# Antibody Fv variants against molybdopterin synthase sulfur carrier subunit

The target is the molybdopterin synthase sulfur carrier subunit from Acidobacteriota.

Target sequence: MTAKILTFSCQGDTTILEYDPATADMDEVNRVVAEYEAKTGAQPFDVATGERIEKITREQNEVLMVHPIAGG

Starting Fv, with heavy chain (HC) and light chain (LC) each numbered sequentially: VH: QVQLVQSGAEVKKPGSSVKVSCKASGYTFPFYYINWVRQAPGQGLEYLGIIDLLQDEINYNEKFKGRVTITADKSTSTAYMELSSLRSEDTAVYYCARINEPYVPPSEYESVWGQGTMVTVSS VL: DVVMTQSPLSLPVTLGQPASISCRSSQSLVDEIHGTLLYWFQQRPGQSPRRLIYQVSNRDSGVPDRFSGSGSGTDFTLKISRVEAEDVGVYYCMQGSDLPITFGQGTKLEIK

A model of the two together, with the target as the first chain:
Amino acid sequence: MTAKILTFSCQGDTTILEYDPATADMDEVNRVVAEYEAKTGAQPFDVATGERIEKITREQNEVLMVHPIAGG
Amino acid sequence: QVQLVQSGAEVKKPGSSVKVSCKASGYTFPFYYINWVRQAPGQGLEYLGIIDLLQDEINYNEKFKGRVTITADKSTSTAYMELSSLRSEDTAVYYCARINEPYVPPSEYESVWGQGTMVTVSS
Amino acid sequence: DVVMTQSPLSLPVTLGQPASISCRSSQSLVDEIHGTLLYWFQQRPGQSPRRLIYQVSNRDSGVPDRFSGSGSGTDFTLKISRVEAEDVGVYYCMQGSDLPITFGQGTKLEIK
């Protein structure tokens, strides 16, 4: 099973990372997300629950990096 | 099937309040914005406000900021708009709508408007 | 607030002929993250509005290809290549790049 970290914008979707949640190094997954967050200001959300998350665990299948609303 | 179903028409007296509901179905409610827009008889469209259900943020049109309250109940997939201190010029059809690009793939970008709720303010 | 100005406000068209509606914004609608947030809506008599076009030129699902959007920056156009009887209604442009969201005045399209 493949887990994904994604973002969606006016330019379409972008897969930031794909990994096997059973075997992946979760410290590395969280490092990649933290770097993306630092670069872009986007924050991670669990797609299944719609909740903001601080740390990605093996229980997430999809994580969405979310940018602020336009004009806001 | 994606739907926004609004509460029924209301007749109100000046000075009172109205609360319009907007029940969403057929999609993942928190990943879409909900806009509130009104249309006075024979007139154009006027924006009231927007709620970002994913980030829990609300923006109001300053024209109405003191009188409009937008809320939502994620457990029932229902958004609400309350307009207080009603005046005769508030007589209009009130719409909820999914308009803005959501937090989903482009294939799920369908825009949907509710059927509208007629609010008549008369003494 | 961003002012959206449509022209013409009334558009009588012969069935089968093209129609063109202009929309001009008081400032650029380009957003570096979200794109150019200009939308077109159709409101048929007695119905709720329906989005036709998002981000200047993208047709929504189920919108006939005789509808097309174009433009950039502050000047935008909706075209209907061959007007059909079902196209009667009011057309609105809308901007979403700066809050509050604002609409044009509307263009009433009628078959003459």

Every structure and every change in binding described here comes from prediction, not from measurement.

## The light-chain loops near target C10 and A70

The first mutant, LC E32Q in CDR-L1, leaves the modelled interaction essentially unchanged. The glutamate only grazes target Q11, and the glutamine only grazes target C10, so the charge seems to matter little. The starting Fv remains the working design.

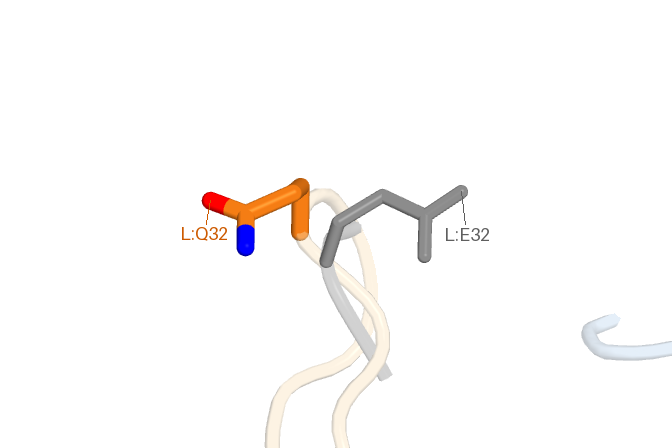
LC E32Q is shown with the old side chain gray and the new one orange; target residues, blue in the close-ups, are too distant to appear here. Here and below, any dashes link polar atoms that lie close in one sampled model; the discussion ignores those that don't recur across predictions.

With LC G96L in CDR-L3, the modelled interaction gets weaker. The glycine lies just within reach of target A70 and may leave little room for a side chain. That is tentative, because the mutant cannot be placed reliably on the target. Glycine stays.

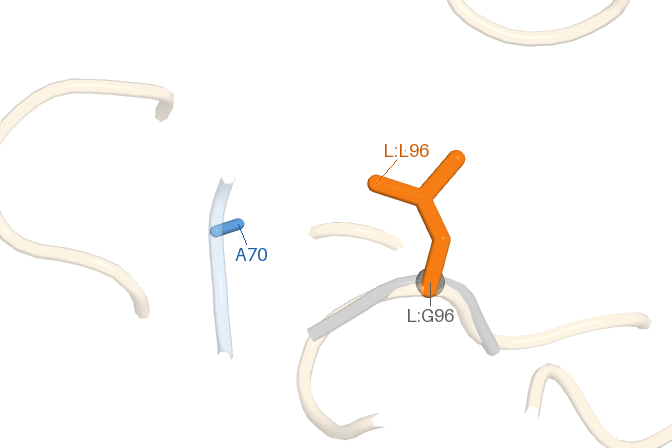
LC G96L is overlaid on the working design's pose, beside target A70.

## The heavy-chain loops along the target backbone

HC T28R in CDR-H1 strengthens the modelled interaction. Threonine makes no consistent contact, whereas arginine hydrogen-bonds to the backbone of target V47 and A48. Its length probably carries hydrogen-bond donors to carbonyls that threonine cannot reach. HC R28 joins the working design.

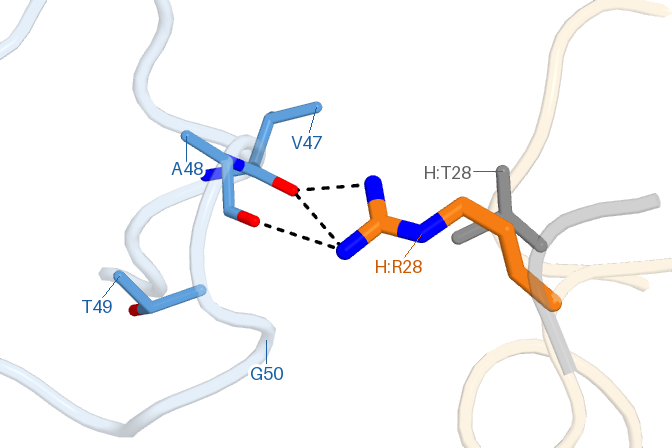
HC T28R is shown with target V47, A48, T49 and G50.

The next mutant pairs HC P106R in CDR-H3 with LC D98H in CDR-L3, and the modelled interaction gets stronger. The proline rests against target G12. Arginine keeps that contact, hydrogen-bonds to the backbone of target C10, and uses its own backbone to bond to target D13. LC 98 only skims target G71 as either residue. The new bonds suggest that arginine contributes, but neither mutation is tested alone, so the gain belongs to the pair. Both are carried forward.

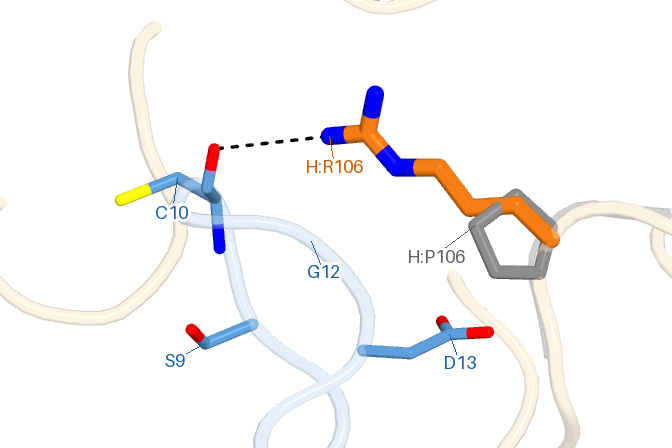
HC P106R is shown with target S9, C10, G12 and D13.

HC Q55T in CDR-H2 weakens the modelled interaction. Glutamine lies against target V66 and hydrogen-bonds to the backbone of target H67. Threonine, probably too short for that bond, contacts target F45 instead. Around target I69, HC D52, HC E57 and LC L99 gain contact while HC I50 loses it, a rearrangement that apparently does not compensate. Glutamine is retained.

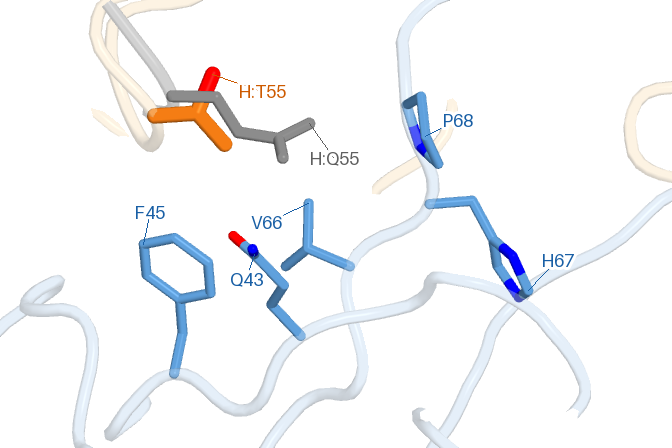
HC Q55T is shown with target Q43, F45, V66, H67 and P68.

## CDR-H3 and the neighbouring light-chain loops

Combining HC Y103V in CDR-H3 with LC S97W in CDR-L3 makes the modelled interaction much weaker. The tyrosine covers target L64 and V66, and the serine shares a backbone-to-backbone hydrogen bond with target G71. The mutant has no dependable pose, so its contacts are unknown. Lost aromatic surface or crowding of the target's tail by tryptophan could each be responsible. Neither mutation is kept.

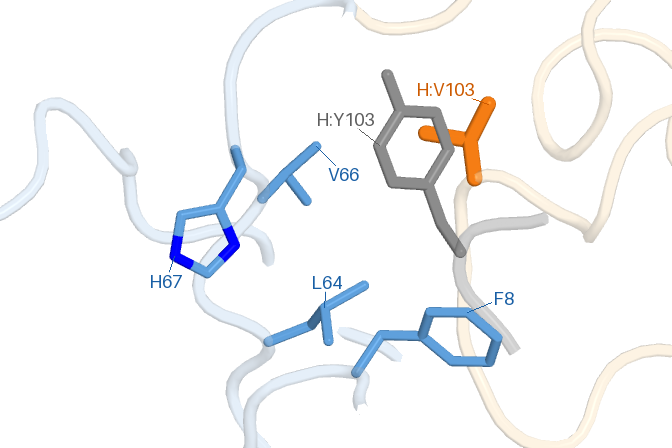
HC Y103V is shown with target F8, L64, V66 and H67.

For HC V104M in CDR-H3 together with LC L37Y in CDR-L1, the modelled interaction weakens sharply. Methionine, like valine, only brushes target F8. Tyrosine turns a marginal contact with target A70 into a close one, and LC L99 also meets that alanine, but LC I33 loses its backbone hydrogen bond with target C10. The added bulk may displace CDR-L1, although the two effects cannot be separated. The pair is set aside.

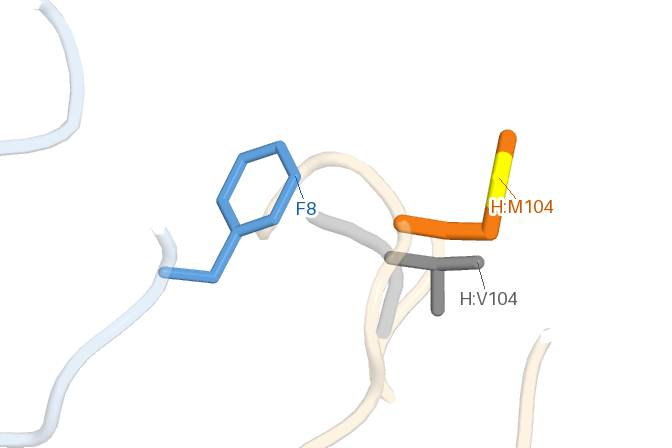
HC V104M is shown beside target F8.

LC E32D in CDR-L1 makes no appreciable difference to the modelled interaction. In this background, both glutamate and the shorter aspartate merely skirt target C10. Together with the glutamine result, this suggests a peripheral position that tolerates small polar changes. The working design keeps glutamate.

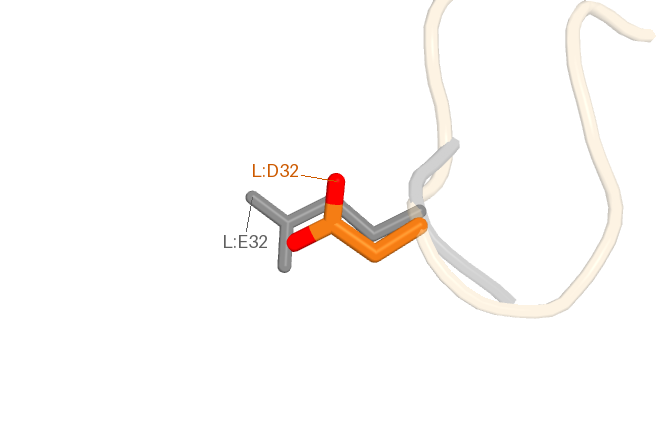
LC E32D is shown with no target residue near enough to draw.

## Around target I69, F8 and H67

The modelled interaction grows stronger with HC Y33L in CDR-H1. Both side chains sit against target I69. Elsewhere, HC I50 loses contact with that isoleucine, and HC R106 gains a hydrogen bond to the backbone of target S9. The smaller leucine may preserve the hydrophobic contact while letting CDR-H3 settle closer to the target. HC L33 enters the working design.

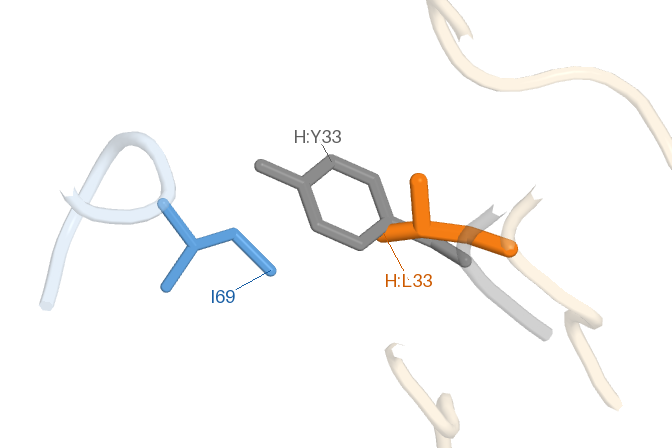
HC Y33L is shown beside target I69.

HC P105I in CDR-H3 leaves the modelled interaction far weaker. Isoleucine contacts target F8 just as proline does, but the adjacent HC R106 loses its bond to target S9. Proline's ring restricts the backbone, so it plausibly holds the loop in a shape that hydrophobicity alone cannot supply. Proline stays.

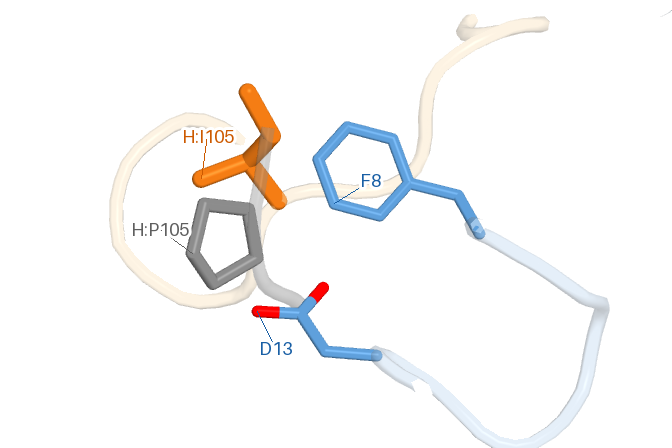
HC P105I is shown with target F8 and D13.

After LC I33L in CDR-L1, the modelled interaction is about as strong as before. Both isomers lean on target H67. Leucine adds contact with target T40, on a helix, but lacks isoleucine's backbone-to-backbone hydrogen bond with target C10. Gain and loss may roughly cancel, and isoleucine is retained.

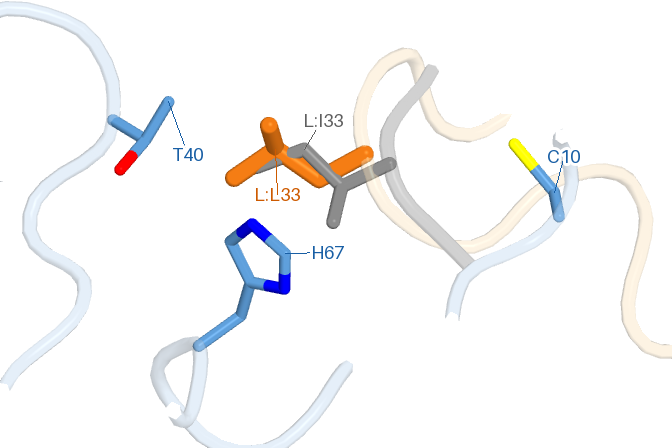
LC I33L is shown with target C10, T40 and H67.

A mutant carrying HC D52L in CDR-H2 and HC S111A in CDR-H3 gives a weaker modelled interaction. Leucine presses against target I69, which aspartate hardly reaches, while HC 111 has no lasting target contact in either form. Contacts also appear between HC F31 and target L64, HC Q55 and target F45, and HC E57 and target P68. However, HC R106 loses its bond to target S9. The extra packing may come at the expense of CDR-H3 placement, and either mutation could be the cause. Both are dropped.

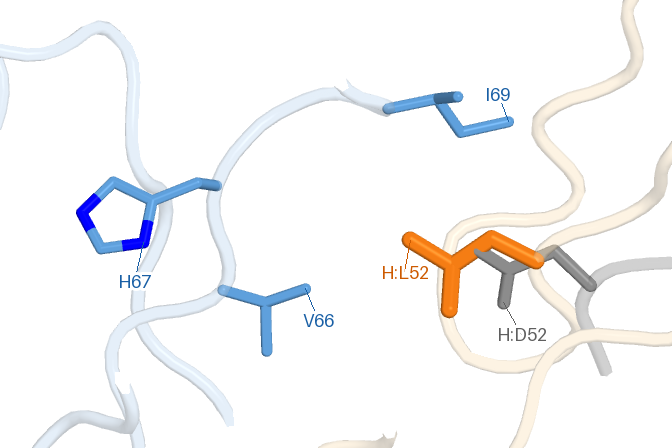
HC D52L is shown with target V66, H67 and I69.

## The hydrophobic face and the target's tail

HC F31L in CDR-H1 greatly weakens the modelled interaction. The phenyl ring lies across target V47 and G50, whereas leucine holds no stable contact, and HC R28 loses its bond to target A48. A broad, flat ring seems suited to the shallow surface at a glycine, and may also steady the nearby arginine. Phenylalanine stays.

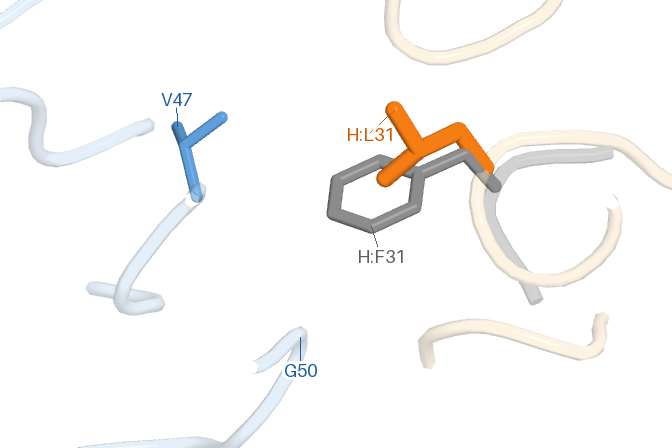
HC F31L is shown with target V47 and G50.

With HC Y103N in CDR-H3, the modelled interaction becomes weaker. Asparagine still meets target V66, as tyrosine does, while HC F31 gains contact with target L64 and HC D52 with target I69. These contacts do not explain the decline. A preference for a large aromatic over this nonpolar strand would fit both this mutant and the earlier valine-containing pair. Tyrosine is kept.

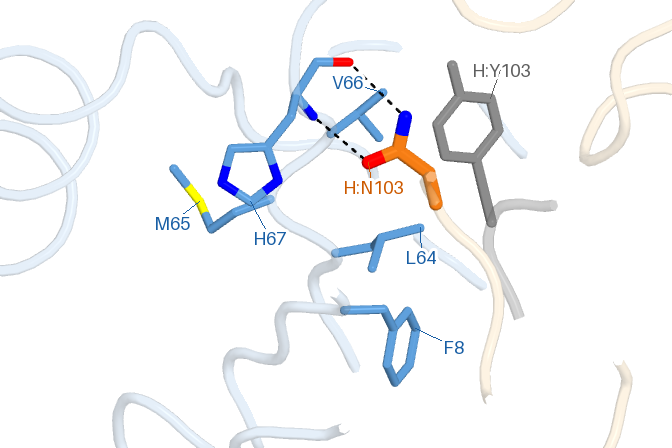
HC Y103N is shown with target F8, L64, M65, V66 and H67.

LC D31L in CDR-L1 holds the modelled interaction roughly level. Leucine sits against target A70, where aspartate makes only a glancing contact. Covering so small a side chain on the target's tail apparently adds little, and aspartate remains.

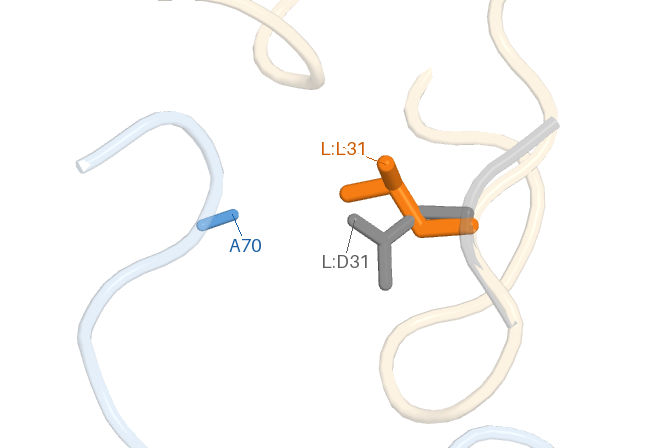
LC D31L is shown beside target A70.

The modelled interaction gets much weaker with HC L54R in CDR-H2. Leucine bridges target F45, G50 and V66, and of these arginine contacts only F45. HC Q55 also loses target V66, and HC R28 loses its bond to target A48. A long, charged side chain probably fits this nonpolar patch poorly and unsettles its neighbours. Leucine is retained.

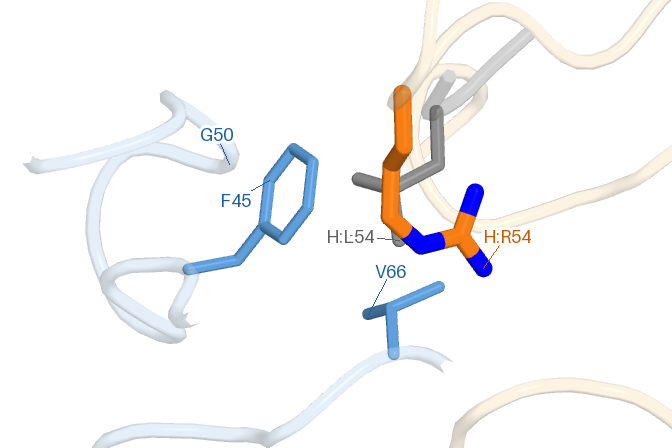
HC L54R is shown with target F45, G50 and V66.

## The whole interface

The best design of the series carries HC T28R, HC Y33L, HC P106R and LC D98H. Its modelled interaction is far stronger than that of the starting Fv, and its interface is predicted with moderate confidence.

Final sequence: VH: QVQLVQSGAEVKKPGSSVKVSCKASGYRFPFYLINWVRQAPGQGLEYLGIIDLLQDEINYNEKFKGRVTITADKSTSTAYMELSSLRSEDTAVYYCARINEPYVPRSEYESVWGQGTMVTVSS VL: DVVMTQSPLSLPVTLGQPASISCRSSQSLVDEIHGTLLYWFQQRPGQSPRRLIYQVSNRDSGVPDRFSGSGSGTDFTLKISRVEAEDVGVYYCMQGSHLPITFGQGTKLEIK

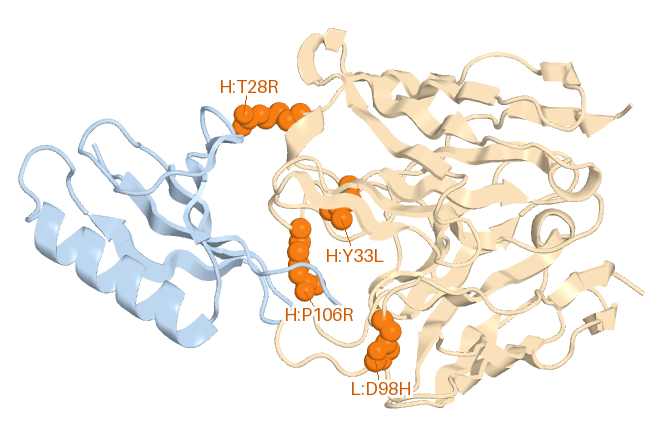
The whole final complex is shown with the target pale blue, the binder pale orange and the side chains that differ from the start as orange spheres.

The predictions favor nonpolar cover for the target's hydrophobic face: an aromatic ring at HC 31 over target V47 and G50, leucine at HC 54 among target F45, G50 and V66, and tyrosine at HC 103 on target V66. They prefer leucine to tyrosine at HC 33 against target I69, and proline to isoleucine at HC 105 against target F8.

Around that face, they favor long polar side chains that reach the target backbone. HC R28 bonds to target V47 and A48, HC Q55 to target H67, and HC R106, introduced only alongside LC H98, to target S9 and C10. The light chain adds hydrogen bonds from LC I33, H34 and S97 to target C10, P68 and G71, respectively.

The predictions argue against arginine at HC 54, smaller side chains at HC 31, 55 or 103, and leucine in place of LC G96. The substitutions tried at LC 31 to 33 change little. Added packing brings no predicted benefit in the mutants that also lose a hydrogen bond to the target backbone, so those bonds appear worth preserving.